Client: The target is a sensor of blue light using FAD, from Erythrobacteraceae: MERLIYTSTAAENLSSPDVFAIVAQSERNNSASGIGGFLIHSGGRFLQLLEGPALRLEALMAEIEADARHHGVEVIYRAPAEETWFPDWDMKPLISFSGTPGLEELREVLAEKDPSGEIMGHVLSFLEGPAPR

The starting antibody Fv, numbered sequentially along each chain, is: VH: EVQLVESGGGLVQPGGSLRLSCAASGFTFSSYSMHWVRQAPGKGLEWVASIWVRYSITYYADSVKGRFTISADTSKNTAYLQMNSLRAEDTAVYYCARLDFTSGKVLGFDYWGQGTLVTVSS VL: DIQMTQSPSSLSASVGDRVTITCRASQSVSNDLAWYQQKPGKAPKLLIYSDTTLQSGVPSRFSGSRSGTDFTLTISSLQPEDFATYYCQQLFQIPATFGEGTKVEIK

Predicted complex (target, then binder):
């Protein structure tokens, strides 16, 4: 089992319906592959945490990298996972078009599962970073 | 046409080192993971190591962890296996292979090289 | 690590015979199982992936099936070119372990 975070830049002219379509497709794909995690959309950028079998993550990431609805895919975190942290989250959407998305549920899970705060640190750094312009 | 060509095998004493190369052509090298599989004389296949080329993420079998290092050079479309502290049980034909996948689904090793022989003997 | 127990270790068969090779995983590997054919002095060749799907160019006499953690490769009518060693491999977890192999011989 592995846990991985990537970030990317949304393609120009993505509408709100386009973003929700991306989320729905991600949820279906992750469920079919036995992969869990969450997806954040904020400021024209994506951050996604994925956890699952290493080779399935490689296969899913190849599809993610080829998706024209974003670019600049960068893996910013990877570690072995001894257990799943998000067994009930095939893909949890955390979305905001006008500000910071609500993180209360994520904070609760991570406070128990990642007491070092490493994952939340990546999330907060992503949300505080300026959009590329 | 997809091709994988291994090189660098040979005779080496126990405790010695060798570096194997796997030259790839006919596909976008950085989009795949590359795997090393070995086969001792008269024995079955044993998975050894892999590299997810794009991100340089590596995995190792416990039998080689700490002794072998897999790497890739995307400018040369070549994967490498640095083998240190070699033992007699490392004697095998070493194959490189490409992992095939689609839409988040793992398929199998669809292309293999012809193998390179490593003999560890005093 | 996931152990792949393959049986039989060898078998003798005649052209035209139905041949069945089994592979048992020590735990669930979902549908991440592949079958390979290897002839002496050659690299393995992918036959079947995802338990049951034939690789392009593989004859339809080859088939795969699954029951829980038990996987089966079947050759419905053995041909002279099918005398080889066959391996299963799980691709669900690292290390991506192989079965021990089944040698199919003429007789």
């Amino acid at each position: 089992m592995e846990r991985l975070i990537y970030t990317s830049t949304a393609a120009e002219n993505l509408s709100s319906p386009d973003v929700f379509a991306i989320v729905a497709q991600s949820e279906r794909n992750n469920s079919a592959s036995g992969i869990g995690g969450f997806l954040i959309h904020s400021g024209g950028r994506f951050l996604q945490l994925l956890e699952g079998p290493a080779l399935r993550l490689e296969a899913l990431m190849a599809e993610i990298e080829a998706d024209a609805r974003h670019h600049g895919v960068e893996v910013i975190y990877r570690a072995p996972a001894e257990e799943t942290w998000f067994p009930d989250w095939d893909m949890k959407p955390l979305i905001s078009f006008s500000g910071t998305p609500g993180l209360e549920e994520l904070r609760e899970v991570l406070a128990e599962k990642d007491p070092s705060g490493e994952i939340m640190g990546h999330v907060l750094s992503f949300l505080e970073g300026p959009a590329p312009r | 046409e997809v091709q994988l060509v291994e090189s660098g095998g040979g005779l080496v004493q126990p405790g010695g080192s060798l570096r194997l190369s796997c030259a790839a052509s006919g596909f976008t090298f950085s989009s795949y993971s590359m795997h090393w599989v070995r086969q001792a004389p008269g024995k079955g296949l044993e998975w050894v190591a892999s590299i997810w080329v794009r991100y340089s993420i590596t995995y190792y079998a416990d039998s080689v962890k700490g002794r072998f290092t897999i790497s890739a050079d995307t400018s040369k479309n070549t994967a490498y296996l640095q083998m240190n502290s070699l033992r007699a049980e490392d004697t095998a034909v070493y194959y490189c292979a490409r992992l095939d996948f689609t839409s988040g689904k793992v398929l199998g090793f669809d292309y293999w090289g012809q193998g390179t022989l490593v003999t560890v003997s005093s | 690590d996931i152990q792949m127990t393959q049986s039989p270790s060898s078998l003798s068969a005649s052209v035209g015979d139905r041949v069945t090779i089994t592979c048992r995983a020590s735990q669930s590997v979902s549908n991440d199982l592949a079958w390979y054919q290897q002839k002496p002095g050659k690299a393995p060749k992918l036959l079947i992936y995802s338990d049951t799907t034939l690789q392009s160019g593989v004859p339809s006499r080859f088939s795969g099936s699954r029951s829980g953690t038990d996987f089966t490769l079947t050759i419905s009518s053995l041909q002279p070119e099918d005398f080889a060693t066959y391996y299963c491999q799980q691709l669900f977890q690292i290390p991506a372990t192989f079965g021990e192999g089944t040698k199919v011989e003429i007789k």

Consultant: All the structures and binding effects here come from computation, not measurement.

Client: What happens with HC T58V in the heavy chain and LC D32E in the light chain?

Consultant: HC T58 grazes target R78, and LC D32 forms a salt bridge with target R56. Computed binding is about level, so the start remains the running best. HC V58 makes no lasting contact. LC E32 keeps the bridge and rests against R56, but LC N31 loses its hydrogen bond to that arginine, so the changes may cancel.

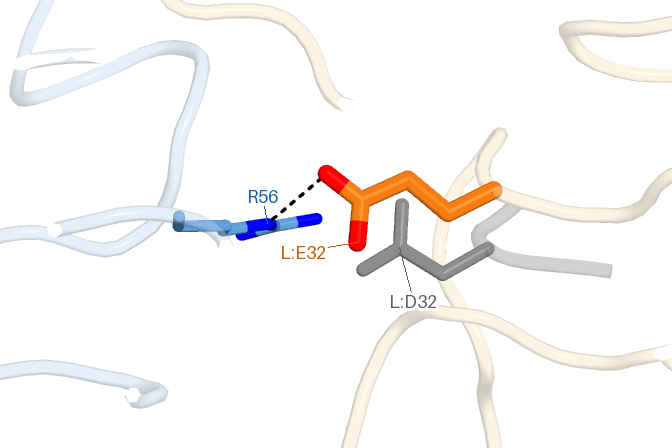
LC D32E beside target R56, with the old side chain gray, the new one orange and the target blue. The close-ups each come from a single predicted structure, whose polar contacts are dashed; a bond that most other predictions lack is treated as absent in the text.

Client: And HC Y59D with LC D32K and LC F92Y?

Consultant: HC Y59 touches target A54 and hydrogen-bonds to target E2, LC D32 pairs with target R56, and LC F92 lies on target P53. This mutant ranks worse. The antibody sits differently, with HC D59 at target F97 and S98, LC K32 bridging to target D18, and LC Y92 around target N13 and S15. Placing lysine opposite arginine may disfavor the original arrangement, though that edit isn't isolated.

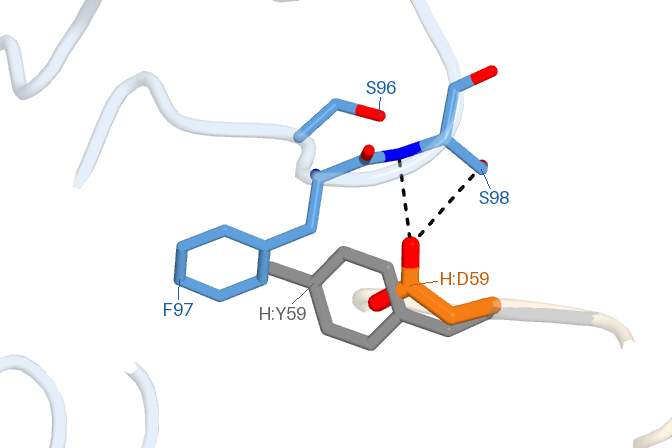
HC Y59D with target S96, F97 and S98, the old binder laid onto the new pose.

Client: What about two alanines, LC D32A and LC I94A?

Consultant: The aspartate pairs with target R56, and the isoleucine covers target L55. Predicted affinity decreases sharply, and no reliable binding arrangement emerges. Removing a charge pair and a hydrophobic contact together probably strips away too much support.

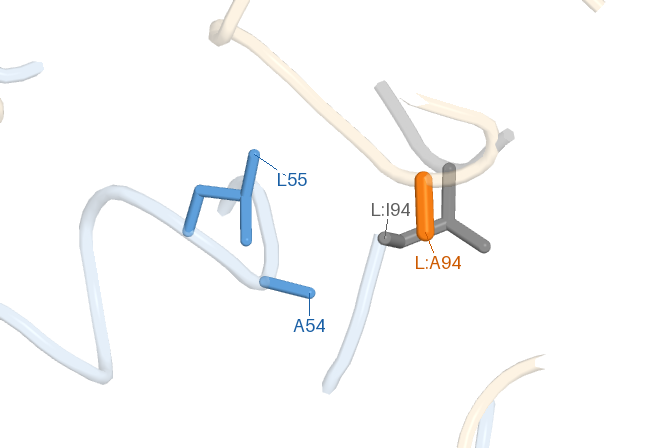
LC I94A near target A54 and L55.

Client: How does HC I57Q fare?

Consultant: HC I57 leans on target R78. Computed binding goes down, and the antibody's placement becomes uncertain. Isoleucine may suit the hydrocarbon stretch of the arginine better than polar glutamine does.

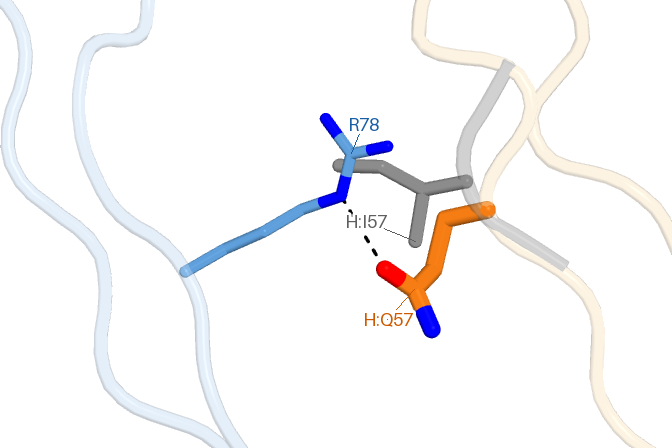
HC I57Q beside target R78.

Client: What does LC F92Y do alone?

Consultant: The phenylalanine lies on target P53. Predicted affinity increases, and this becomes the running best. Tyrosine keeps the proline contact and also reaches target R56, which likely explains the gain. Its earlier appearance in a poorer mutant came with two other edits and a different pose.

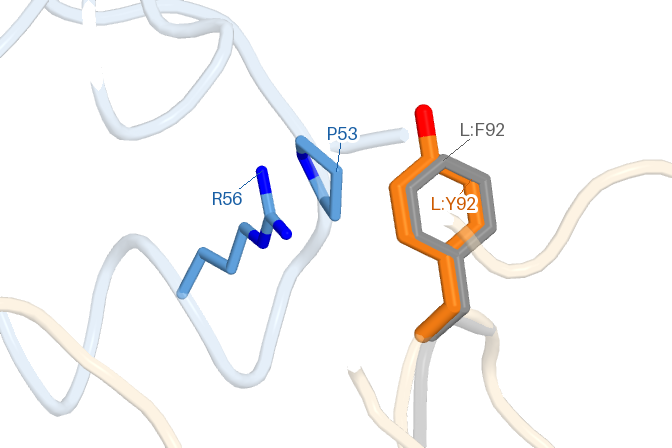
LC F92Y with target P53 and R56.

Client: On that background, what about HC I57W and HC Y59Q?

Consultant: HC I57 meets target R78, while HC Y59 rests against target E2 and A54. The pair ranks far worse, with no dependable structure for the complex. Tryptophan may crowd its site while glutamine gives up a broad ring surface, but their effects can't be separated.

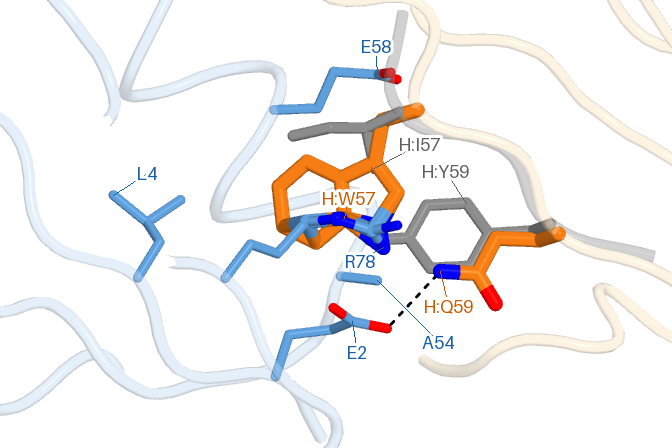
HC Y59Q and HC I57W among target E2, L4, A54, E58 and R78.

Client: And HC F101V with LC S30D?

Consultant: HC F101 touches target A59 and A62, and LC S30 hydrogen-bonds to target R56. Computed binding goes up, so both edits join the running best. LC D30 gives R56 another salt bridge, while the smaller HC V101 retains the A59 contact. HC S33 gains a backbone hydrogen bond to target E58, and LC N31 loses its bond to R56. The added charge pair is a plausible cause, though valine may also help the loop settle.

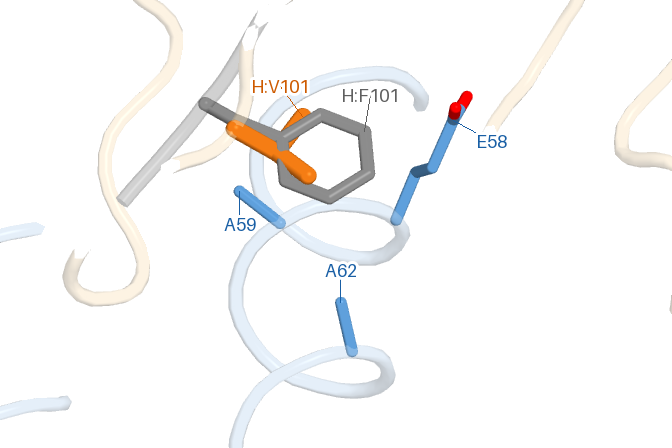
HC F101V near target E58, A59 and A62.

Client: What comes of HC Y55R, HC Y59G and HC G104N together?

Consultant: HC Y55 contacts target M61, E65 and V75, with a hydrogen bond to E65. HC Y59 now touches target E2, A54 and R78, and HC G104 skims target A59, L60 and E63. Predicted affinity decreases greatly, leaving no trustworthy pose. Losing two aromatic rings could account for that, and asparagine may not fit where glycine does.

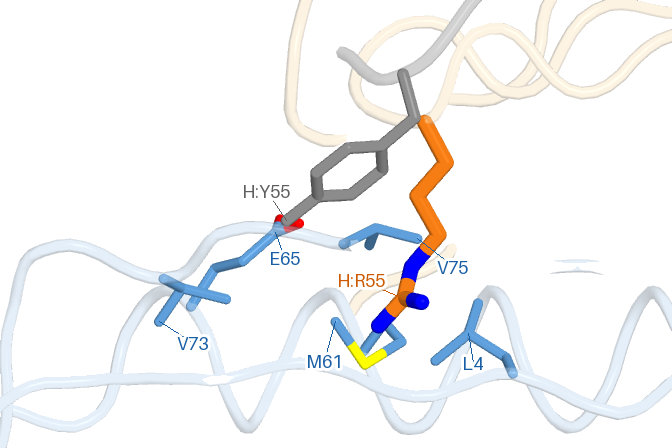
HC Y55R laid onto the earlier design's pose, with target L4, M61, E65, V73 and V75.

Client: Suppose the only edit is HC Y55W?

Consultant: The tyrosine spans target M61, E65 and V75. With tryptophan, the design ranks worse. The new ring still hydrogen-bonds to E65 and touches V75, adding target V73 and E74, but it leaves M61. HC R54 also stops resting against E65. The larger ring seems to disturb the local fit.

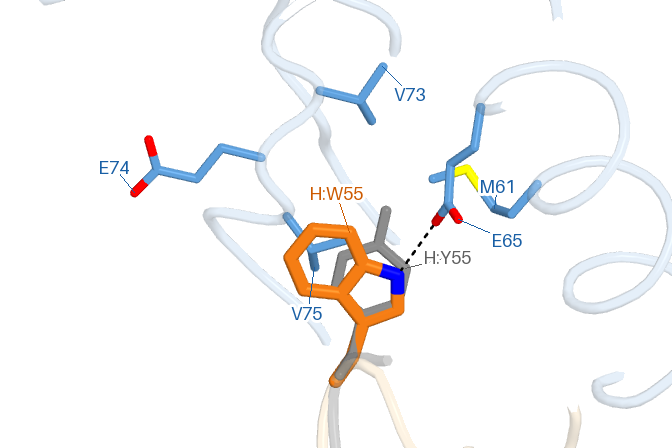
HC Y55W with target M61, E65, V73, E74 and V75.

Client: How about HC L99W plus HC G104T?

Consultant: HC L99 sits against target L55, and HC G104 lightly brushes target A59, L60 and E63. Computed binding goes down steeply, and the antibody can't be placed with confidence. Both edits add bulk to the same loop, which may crowd it against the target helix.

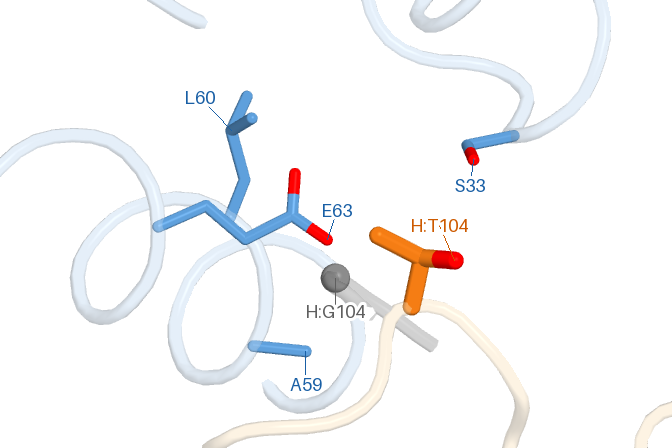
HC G104T near target S33, A59, L60 and E63.

Client: And HC S33A, HC R54L and HC Y59G?

Consultant: HC S33 hydrogen-bonds to target E58, HC R54 forms a salt bridge with target E65, and HC Y59 lies across target E2, A54 and R78. This mutant ranks far worse, and its binding geometry is unresolved. The likely cost is the combined loss of a ring and two polar partners for the target's glutamates.

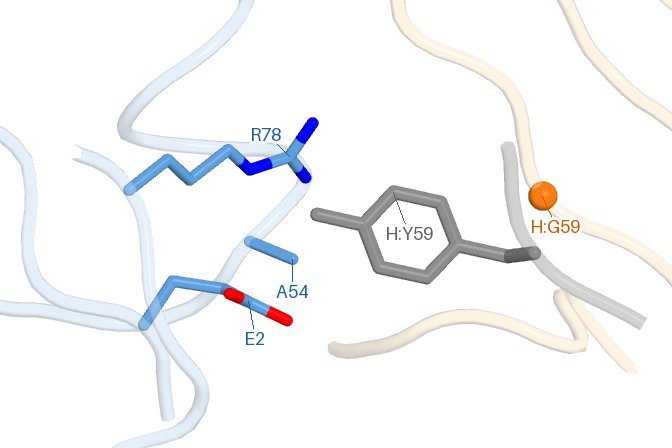
HC Y59G with target E2, A54 and R78.

Client: What does HC Y55L do?

Consultant: It replaces the ring that touches target M61 and V75 and hydrogen-bonds to target E65. Predicted affinity decreases. Leucine holds on to V75 alone. Taken with the tryptophan result, this suggests the site favors tyrosine's particular shape, which reaches M61 and bonds to E65 at once.

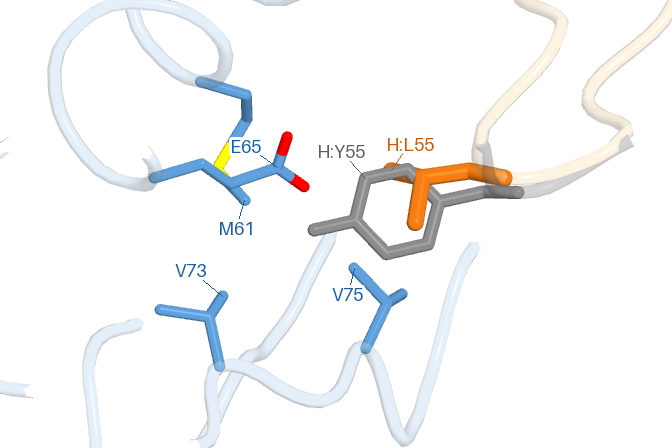
HC Y55L among target M61, E65, V73 and V75.

Client: What about HC S103G, HC L107E and LC Q93L?

Consultant: HC S103 just reaches target E63, and the other two have no persistent target contact. Computed binding is essentially unchanged, so none is kept. HC G103 still grazes E63, HC E107 stays out of steady contact, and LC L93 brushes target M1 and P53. HC Y59 gains a hydrogen bond to target E2. These changes may be too peripheral to matter, or may offset each other.

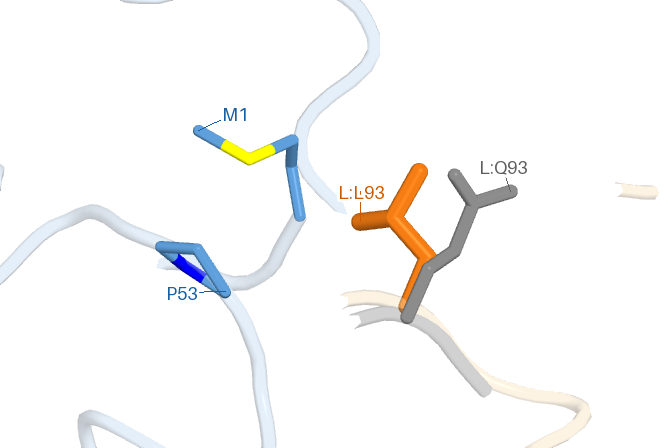
LC Q93L beside target M1 and P53.

Client: And LC Q93L combined with HC D100A and LC I94L?

Consultant: Of the old residues, only LC I94 steadily touches the target, at L55. The mutant ranks better, and all three edits enter the running best. LC L93 now rests on target P53, LC L94 keeps the L55 contact, and HC A100 has no stable partner on the target. The adjacent leucines may fit this hydrophobic patch more closely. Removing the aspartate could matter too, though contacts don't show how.

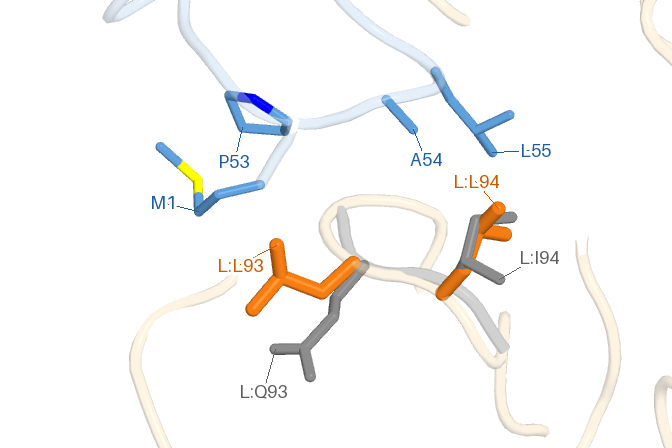
LC I94L and LC Q93L with target M1, P53, A54 and L55.

Client: From there, what is the effect of LC L94S?

Consultant: That leucine lies against target L55. Computed binding goes down a long way. Serine makes no lasting contact with the target, and since this is a lone edit, it argues strongly for a sizable hydrophobic side chain here.

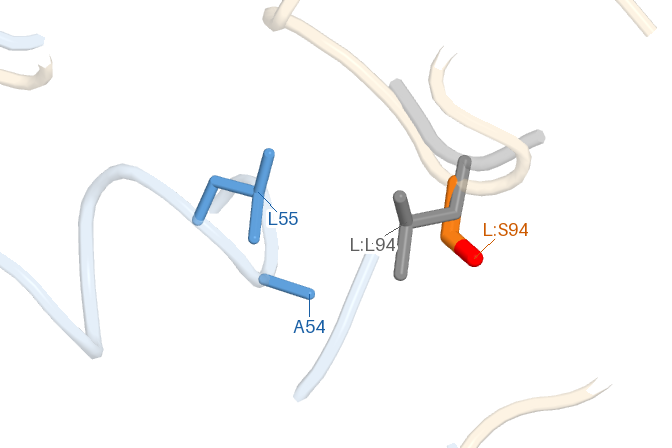
LC L94S near target A54 and L55.

Client: And HC L99W by itself?

Consultant: HC L99 also touches target L55. Predicted affinity decreases. Tryptophan keeps that contact and extends to target E58 and A59, but HC S33 loses its backbone hydrogen bond to E58. The extra bulk probably displaces a useful neighboring interaction.

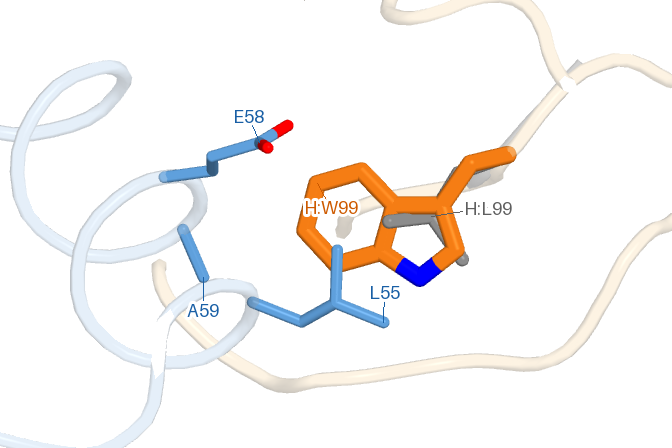
HC L99W with target L55, E58 and A59.

Client: Which design is best overall?

Consultant: The one carrying HC D100A and F101V with LC S30D, F92Y, Q93L and I94L. It ranks far better than the start, and its interface is confidently predicted: VH: EVQLVESGGGLVQPGGSLRLSCAASGFTFSSYSMHWVRQAPGKGLEWVASIWVRYSITYYADSVKGRFTISADTSKNTAYLQMNSLRAEDTAVYYCARLAVTSGKVLGFDYWGQGTLVTVSS VL: DIQMTQSPSSLSASVGDRVTITCRASQSVDNDLAWYQQKPGKAPKLLIYSDTTLQSGVPSRFSGSRSGTDFTLTISSLQPEDFATYYCQQLYLLPATFGEGTKVEIK

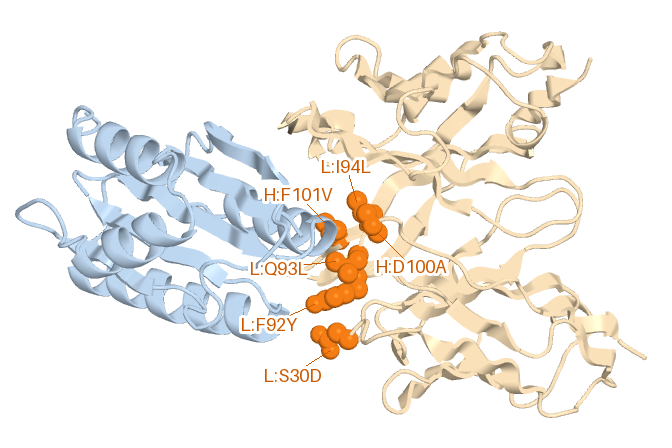
The whole final complex, with the target pale blue, the binder pale orange and side chains that differ from the start as orange spheres.

Client: So what does this target want from a binder?

Consultant: The predictions favor surrounding target L55 with aliphatic side chains: HC L99, HC V106, LC L91 and LC L94. Next to it, target R56 suits acidic residues at LC 30 and 32, while target P53 takes LC Y92 and L93.

Farther along the helix, they favor HC S33 as a hydrogen-bond partner for target E58, HC R54 and Y55 at target E65, and the rings of HC W52 and Y55 over target M61. HC I57 and Y59 supply nonpolar surface against target R78.

They weigh against a small polar residue at LC 94, glutamine at HC 57 and leucine at HC 55. Replacing HC Y59 or removing the acid at LC 32 also looks risky, though that evidence comes only from combined edits. Tryptophan at HC 55 or 99 is best avoided too: it reaches more of the target, yet predicted affinity decreases.